The binder covered a patch of helices and loops on a winged helix-turn-helix domain-containing protein from an unclassified Arthrobacter. On this surface, leucines lay among serines and positively charged arginines. All structures and outcomes described here were computationally predicted, and none was measured.

Target sequence, possibly a single domain of the protein: MNRTRTRILRVLLLEGPATCPELSSKLLLSLSATRRHLNLMASVGLIECVPARRFRASPEKVRGEAEAISAAYLGGVMPPVCPVTTE

Starting sequence of the 83-residue minibinder: SPIIMAKALKIKAEFIGSIFKAEATYERTGDKKKAARDLKELRKLGKIAVNRYKKAGVSKKEINEFISDAKEDLSAFEEDANQ

Predicted complex (target, then binder):
Amino acid sequence: MNRTRTRILRVLLLEGPATCPELSSKLLLSLSATRRHLNLMASVGLIECVPARRFRASPEKVRGEAEAISAAYLGGVMPPVCPVTTE
Amino acid sequence: SPIIMAKALKIKAEFIGSIFKAEATYERTGDKKKAARDLKELRKLGKIAVNRYKKAGVSKKEINEFISDAKEDLSAFEEDANQ
């Protein structure tokens, strides 16, 4: 998993749905790059677009990626252990 | 070091702000030649930002992360302007 996409996923899982400009400003990424990453993650089902042009992470799909990430890392970044719901 | 981190944040925010300005100009005008000129200037600004990171005492790991992020940011703008 790309480092930038991991940063985006963490925000969406921990802080809830966000727009592309909100993610861009918060993470100090360009709008073009943020949009590219969001499109890629949406195309594989890691995130979905919800009302008001926001994006929400799919906890079920993120868990599948987290197993691969955990196997690759030596250090302290852990996958989320609780799914984030969209209530 | 909080002082070094604050300098790094400022340098990154100024660089990203320059990209935002070029992106906004392209979205408003559709001017591909202007976008190409802005992209060339943004690459220079990226190199300047790397030197500012070095002078501020930012770690090599964090400098490499900035370079990787900057390459992605500029590649994405270039792709958008070439559509």
């Amino acid at each position: 998993m790309n480092r930038t996409r991991t940063r985006i996923l963490r925000v969406l899982l921990l802080e809830g749905p966000a727009t592309c400009p909100e993610l861009s400003s918060k993470l100090l990424l360009s709008l073009s790059a943020t949009r590219r990453h969001l499109n890629l993650m949406a195309s594989v089902g890691l995130i979905e677009c919800v009302p008001a042009r926001r994006f929400r992470a799919s906890p079920e799909k993120v868990r599948g990626e987290a197993e691969a990430i955990s196997a690759a890392y030596l250090g302290g970044v852990m996958p989320p252990v609780c799914p984030v719901t969209t209530e | 070091s909080p002082i070094i981190m604050a300098k790094a944040l400022k340098i990154k925010a100024e660089f990203i702000g320059s990209i935002f300005k070029a992106e906004a100009t392209y979205e408003r005008t559709g001017d591909k030649k202007k976008a190409a000129r802005d992209l060339k200037e943004l690459r220079k600004l990226g190199k300047i930002a790397v030197n500012r990171y070095k002078k501020a005492g930012v770690s090599k790991k964090e400098i490499n992360e900035f370079i990787s992020d900057a390459k992605e940011d500029l590649s994405a703008f270039e792709e958008d302007a070439n559509q």

The binder's helix 1 lay along target residues L28 to S32. Its helix 3 reached target R3 and the stretch from S30 to H37. Each round applied replacements to the working design, the best one found so far.

## Round 1: F20K and E23K

F20K with E23K likely made the binder much looser than the starting design, according to the prediction. No reliable bound structure emerged. In helix 1, F20 had rested against target S30 and L31, while E23 had hydrogen-bonded to the S32 side chain and the backbone of L31 and S32. Lysine cannot accept hydrogen bonds as glutamate does, a plausible cause, although the two replacements were not separated.

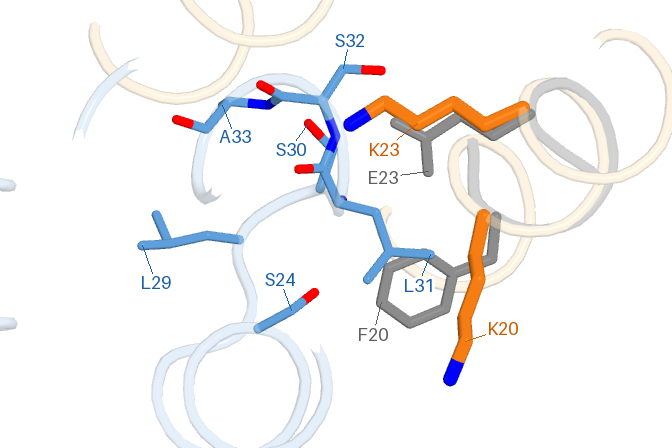
E23K and F20K near target S30, L31 and S32, overlaid on the earlier pose, with old side chains gray, new ones orange and target residues blue. These views use one predicted model apiece and draw its polar contacts as dashes; the description keeps to bonds found in a majority of the models.

## Round 2: A13T and T25S

The A13T/T25S variant's predicted affinity for the target increased. Both positions lay in helix 1, where residue 13 only grazed target L28 and residue 25 made no lasting contact, before or after. The contacts did not explain the gain. This variant became the working design.

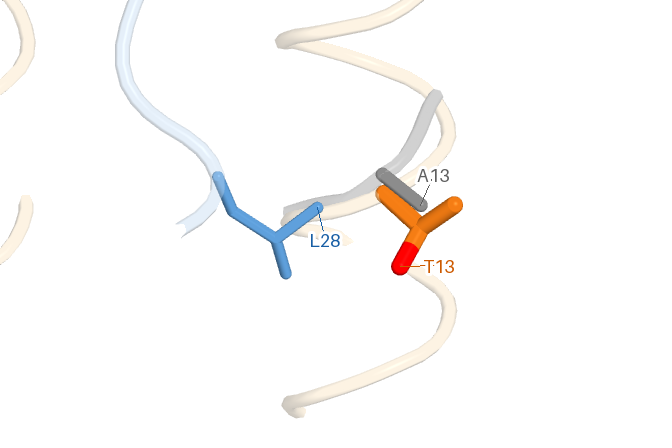
A13T beside target L28.

## Round 3: I3L and F20R

I3L with F20R left the design a stronger binder in the model, and both were kept. Binder residue 3 stayed clear of the target. F20 had lain against target S24, S30 and L31, whereas R20 hydrogen-bonded to S24 and S25 while still leaning on L31. A long hydrogen-bond donor may have suited these serines better than a phenyl ring, though I3L could have contributed.

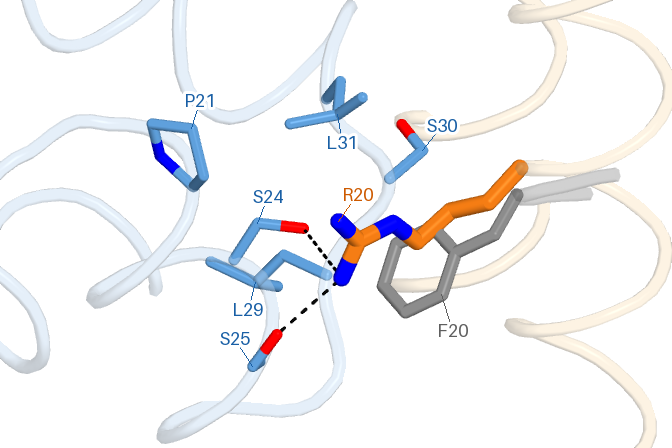
F20R with target S24, S25, S30 and L31.

## Round 4: E27Y and D69Y

For this binder, E27Y with D69Y was predicted to hinder binding severely. E27 in helix 1 had only brushed target R35, and Y27 found a hydrogen bond to S32. In helix 3, however, D69 gave up its salt bridge to target R3, and Y69 scarcely reached R3 or T4.

The binder gained contacts with target R36, but its E65 left R3, and hydrogen bonds from E72 to target N2 and from R20 to target S25 disappeared. Removing the acid may have loosened the hold on the target's N-terminus.

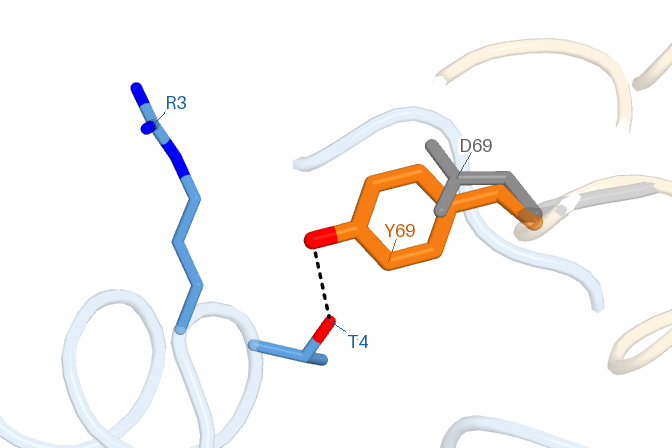
D69Y near target R3 and T4, with the old binder overlaid on the new pose.

## Round 5: E27I and A76T

It seemed from the model that the E27I/A76T variant bound about as strongly as the working design, which was retained. I27 had no persistent contact. In helix 3, T76 preserved the alanine's packing on target S32 and A33 and added hydrogen bonds to S32, A33 and R36. Meanwhile, binder S75 lost its bonds to R36 and binder E72 its bond to N2, so gains and losses may have cancelled.

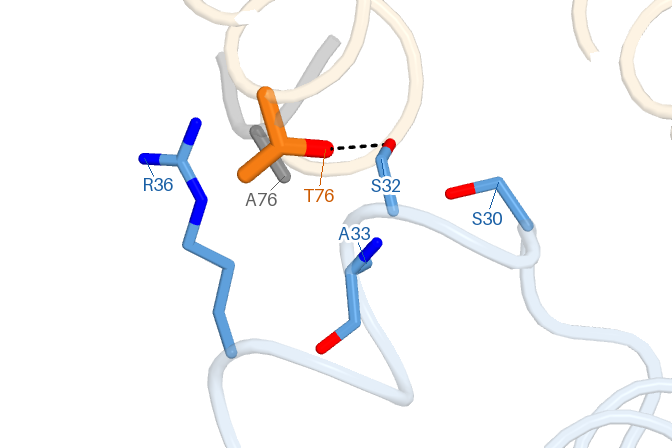
A76T among target S32, A33 and R36.

## Round 6: E23K and E72D

On the matter of E23K with E72D, predicted binding suffered greatly. The complex could not be modelled with confidence. E72 in helix 3 had hydrogen-bonded to target N2, T4 and H37, which a shorter aspartate might not reach. Yet E23K was shared with round 1, making the charge reversal beside target L31 and S32 the common suspect.

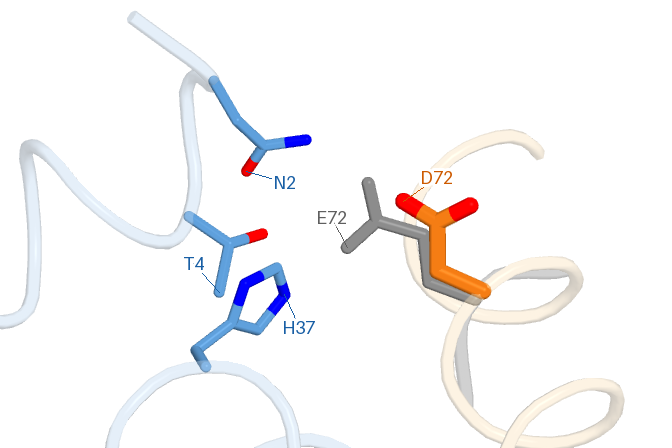
E72D near target N2, T4 and H37, overlaid on the earlier pose.

## Round 7: K12V and I16K

K12V with I16K likely made the binder far looser in the prediction, which gave no dependable pose. In helix 1, K12 had lain against target L28, and I16 against both L28 and L29. Valine shortened the first side chain and lysine put a charge on the second, so either could have spoiled this hydrophobic contact.

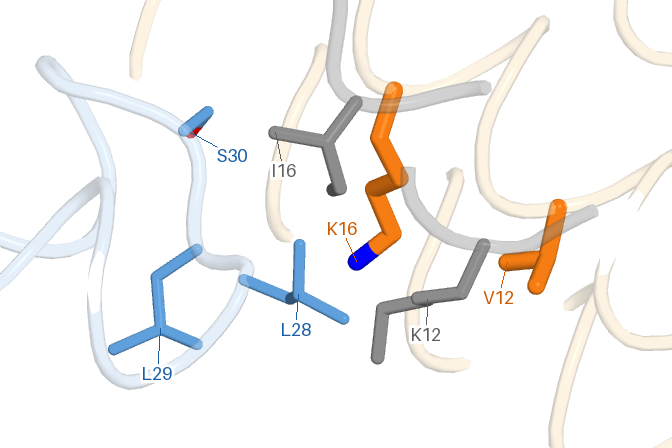
I16K and K12V beside target L28, L29 and S30.

## Round 8: R20K and Y26A

The R20K/Y26A variant's computed affinity increased, and it became the working design. K20 kept the hydrogen bond to target S24 but lost the arginine's contacts with S25 and L31. Binder residue 26, also in helix 1, had no stable contact in either form. The contacts therefore offered no explanation. The result did show that K20 could be accommodated, pointing further to E23K in round 1.

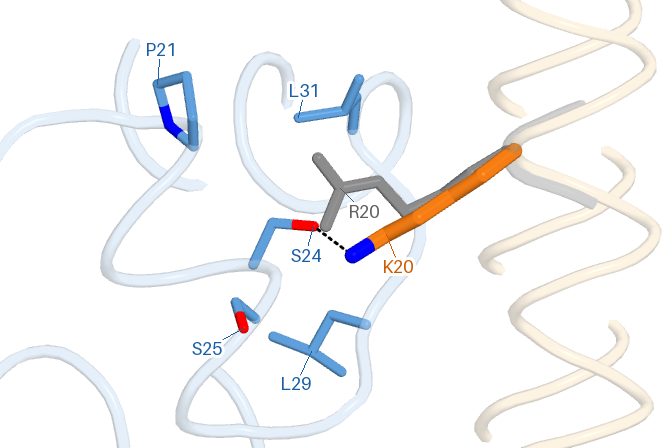
R20K with target S24, S25 and L31.

## Round 9: K12Y and E79Q

K12Y with E79Q left the design a much weaker predicted binder, without a credible pose. E79 in helix 3 had formed a salt bridge with target R36, which neutral glutamine could not reproduce. A rigid ring in place of the flexible K12 might equally have fitted poorly against target L28.

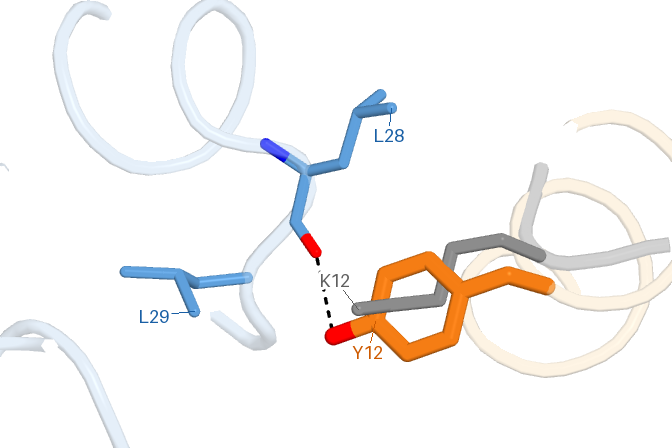
K12Y beside target L28 and L29.

## Round 10: S18D and K20H

For this binder, S18D with K20H was computed to be binding-neutral, and neither was adopted. Residue 18 in helix 1 remained out of contact. H20 maintained the hydrogen bond to target S24 and added one to the L29 backbone. Arginine, lysine and histidine had now all bonded to S24, suggesting that several polar side chains could serve here.

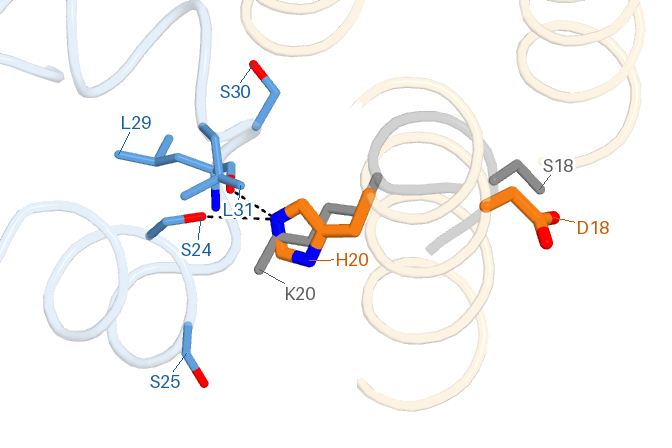
K20H and S18D, shown with target S24, S25 and L29.

## Round 11: I19V and F77Y

The I19V/F77Y variant seemed, as modelled, to bind about as strongly as the working design and was set aside. The smaller V19 in helix 1 largely withdrew from target S30, while residue 77 in helix 3 still only skimmed S32. Binder K12 gained a hydrogen bond to the target L28 backbone, and D69 a salt bridge to target R7, perhaps offsetting the lost packing.

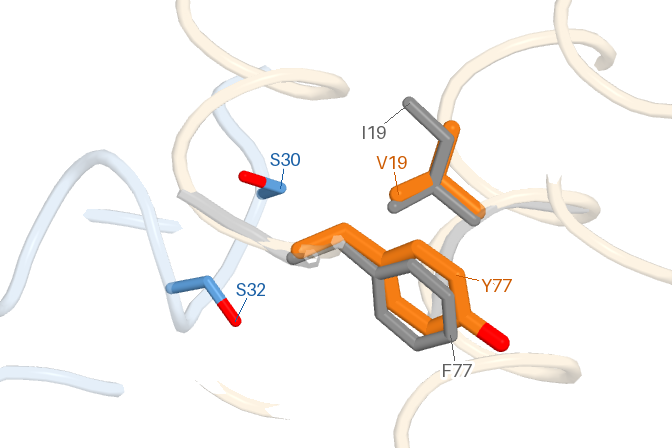
I19V and F77Y near target S30 and S32.

## Round 12: L9M and S75E

With L9M and S75E, predicted binding was essentially unaffected, so the working design stood. M9 in helix 1 settled against target L28, which the leucine had hardly reached. In helix 3, E75 exchanged the serine's hydrogen bonds to target R36 for a salt bridge. Binder K12 also came near the like-charged target R7, which may have countered any benefit.

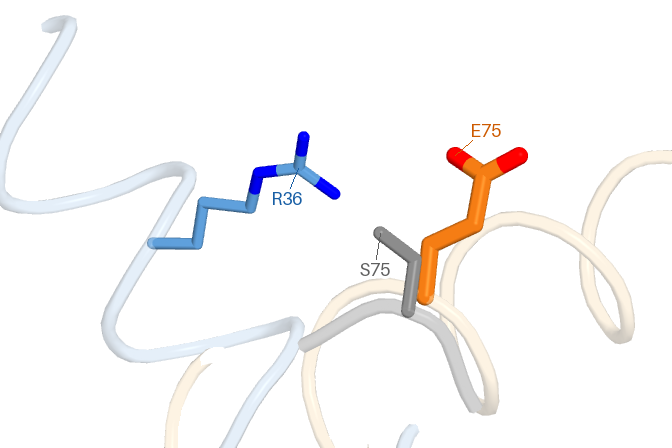
S75E beside target R36.

## Round 13: L9G and E65Y

L9G with E65Y was predicted to make the binder neither tighter nor looser, and the pair was not kept. G9 remained marginal to target L28, and Y65 in helix 3 rested on target R3 as the glutamate had. Together with round 12, this suggested that the size of residue 9 mattered little. The contact at 65 apparently needed no negative charge.

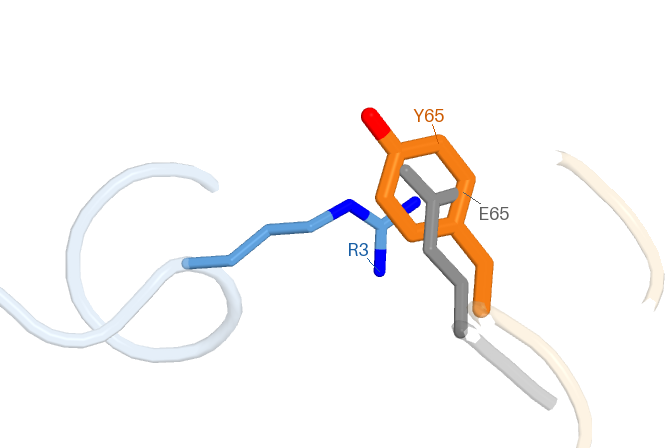
E65Y against target R3.

## Round 14: E23D and A76G

The E23D/A76G variant's predicted affinity decreased sharply, and its placement on the target was uncertain. Aspartate kept the charge of E23 but was a carbon shorter, perhaps too short to bond to target L31 and S32. Glycine removed the methyl group that had sat on target S32 and A33, and it also tends to destabilize helices.

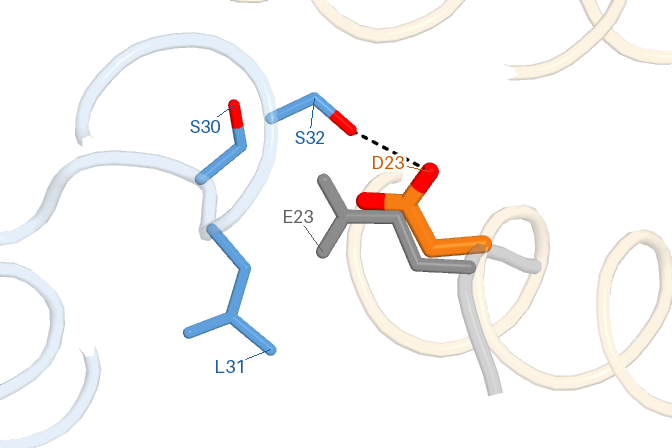
E23D with target S30, L31 and S32.

## Round 15: D73R and A76F

D73R with A76F left the design a far weaker binder in the calculation, with no trustworthy pose. D73 in helix 3 had hydrogen-bonded to both the backbone and side chain of target S30. Arginine reversed that charge near an arginine-rich surface, while phenylalanine probably crowded target S32 and A33. Either could have been responsible.

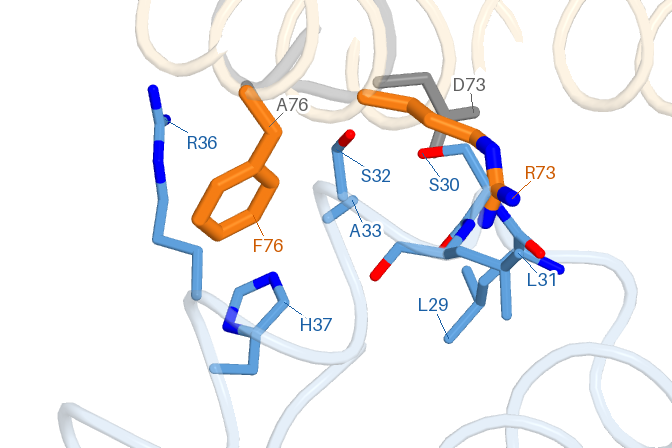
A76F and D73R near target S30, S32 and A33, overlaid on the earlier pose.

## Round 16: K12F and E65W

For this binder, K12F with E65W was expected to hinder binding greatly. F12 still lay on target L28, but W65 made little contact with target R3. Binder I16 lost its packing on L28 and L29, and D73 lost its bond to the target S30 backbone. One or both rings may have displaced the binder from this loop.

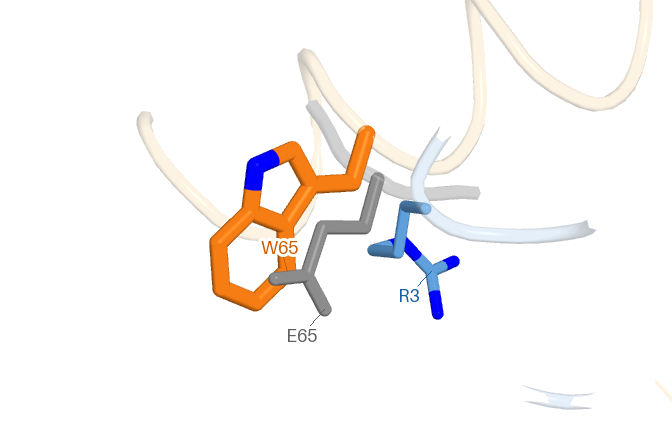
E65W near target R3.

## Round 17: E23D and E79R

The E23D/E79R variant appeared in the prediction to bind far less strongly than the working design. No convincing complex was obtained. The acid facing target L31 and S32 was again shortened, and R79 put a positive charge where E79 had paired with target R36, probably turning attraction into repulsion.

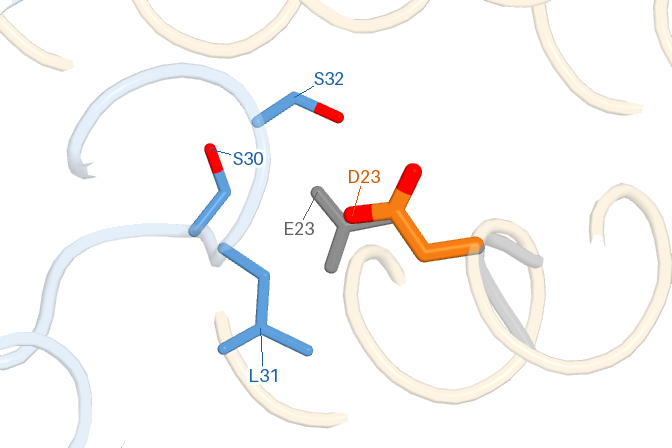
E23D near target S30, L31 and S32, overlaid on the earlier pose.

## Round 18: E23L and D73W

As for E23L with D73W, modelled binding suffered heavily, and no pose could be assigned reliably. The pair removed the carboxylates that had hydrogen-bonded to target S30, L31 and S32 from both binder helices. Hydrophobic side chains presumably left the loop's polar groups without suitable partners.

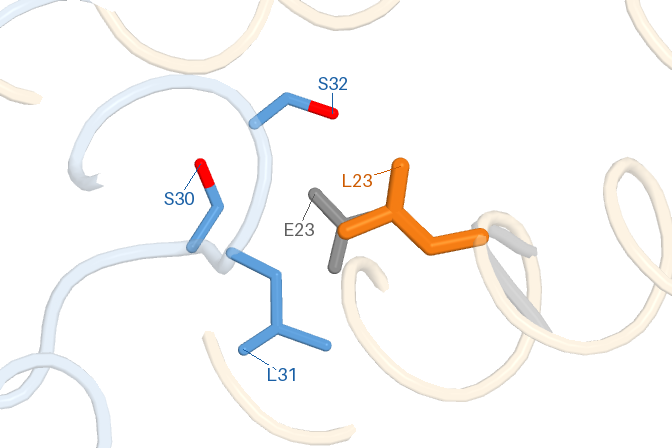
E23L near target S30, L31 and S32, overlaid on the earlier pose.

## Round 19: I19R and E79D

I19R with E79D likely made the binder much looser, the prediction yielding no well-defined complex. Arginine brought length and charge to the spot where I19 had rested on target S30. D79 stayed acidic but may have fallen short of target R36. Their effects could not be separated.

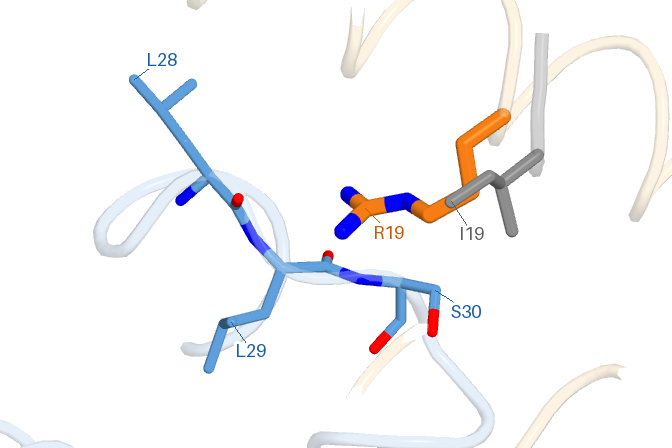
I19R beside target L28, L29 and S30.

## The final design and the target's preferences

The best design was that of round 8, which differed from the start by I3L, A13T, F20K, T25S and Y26A. Its interface was modelled with confidence, and its predicted binding was far better than that of the starting design.

Final sequence: SPLIMAKALKIKTEFIGSIKKAEASAERTGDKKKAARDLKELRKLGKIAVNRYKKAGVSKKEINEFISDAKEDLSAFEEDANQ

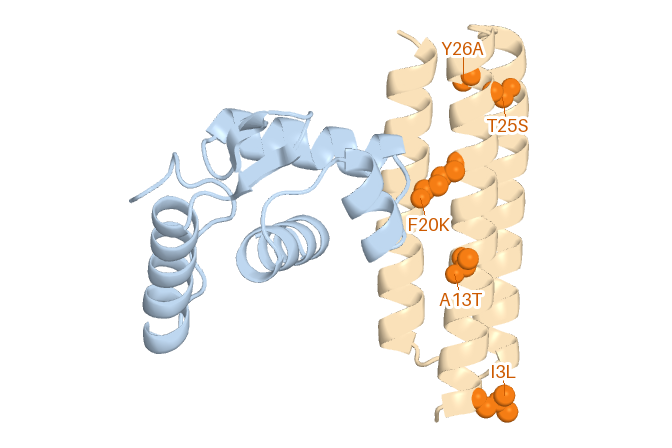
The final complex, with the target pale blue, the binder pale orange and side chains that differ from the start as orange spheres.

Because replacements came in pairs, the preferences of single positions remained inferences. The predictions favored acids at binder positions 23 and 73, hydrogen-bonding to the target's S30 to S32 segment, and at 69 and 79, pairing with target R3 and R36. Every variant altering one of these fared far worse, including those that shortened E23 or E79 to aspartate. Binder E72 reached target N2 and H37, and the untested D80 bonded to S32 and R35.

The models also favored K12 and I16 against the target leucines, a branched hydrophobic residue at 19 beside S30, and a polar donor such as lysine or histidine at 20 facing S24. Position 76 suited alanine or threonine, while 9 and 75 tolerated the changes tried. The predictions argued against shortening, neutralizing or reversing the central acids, introducing positive charge at 16 or 19, placing aromatic rings at 12, and putting glycine or a bulky side chain at 76.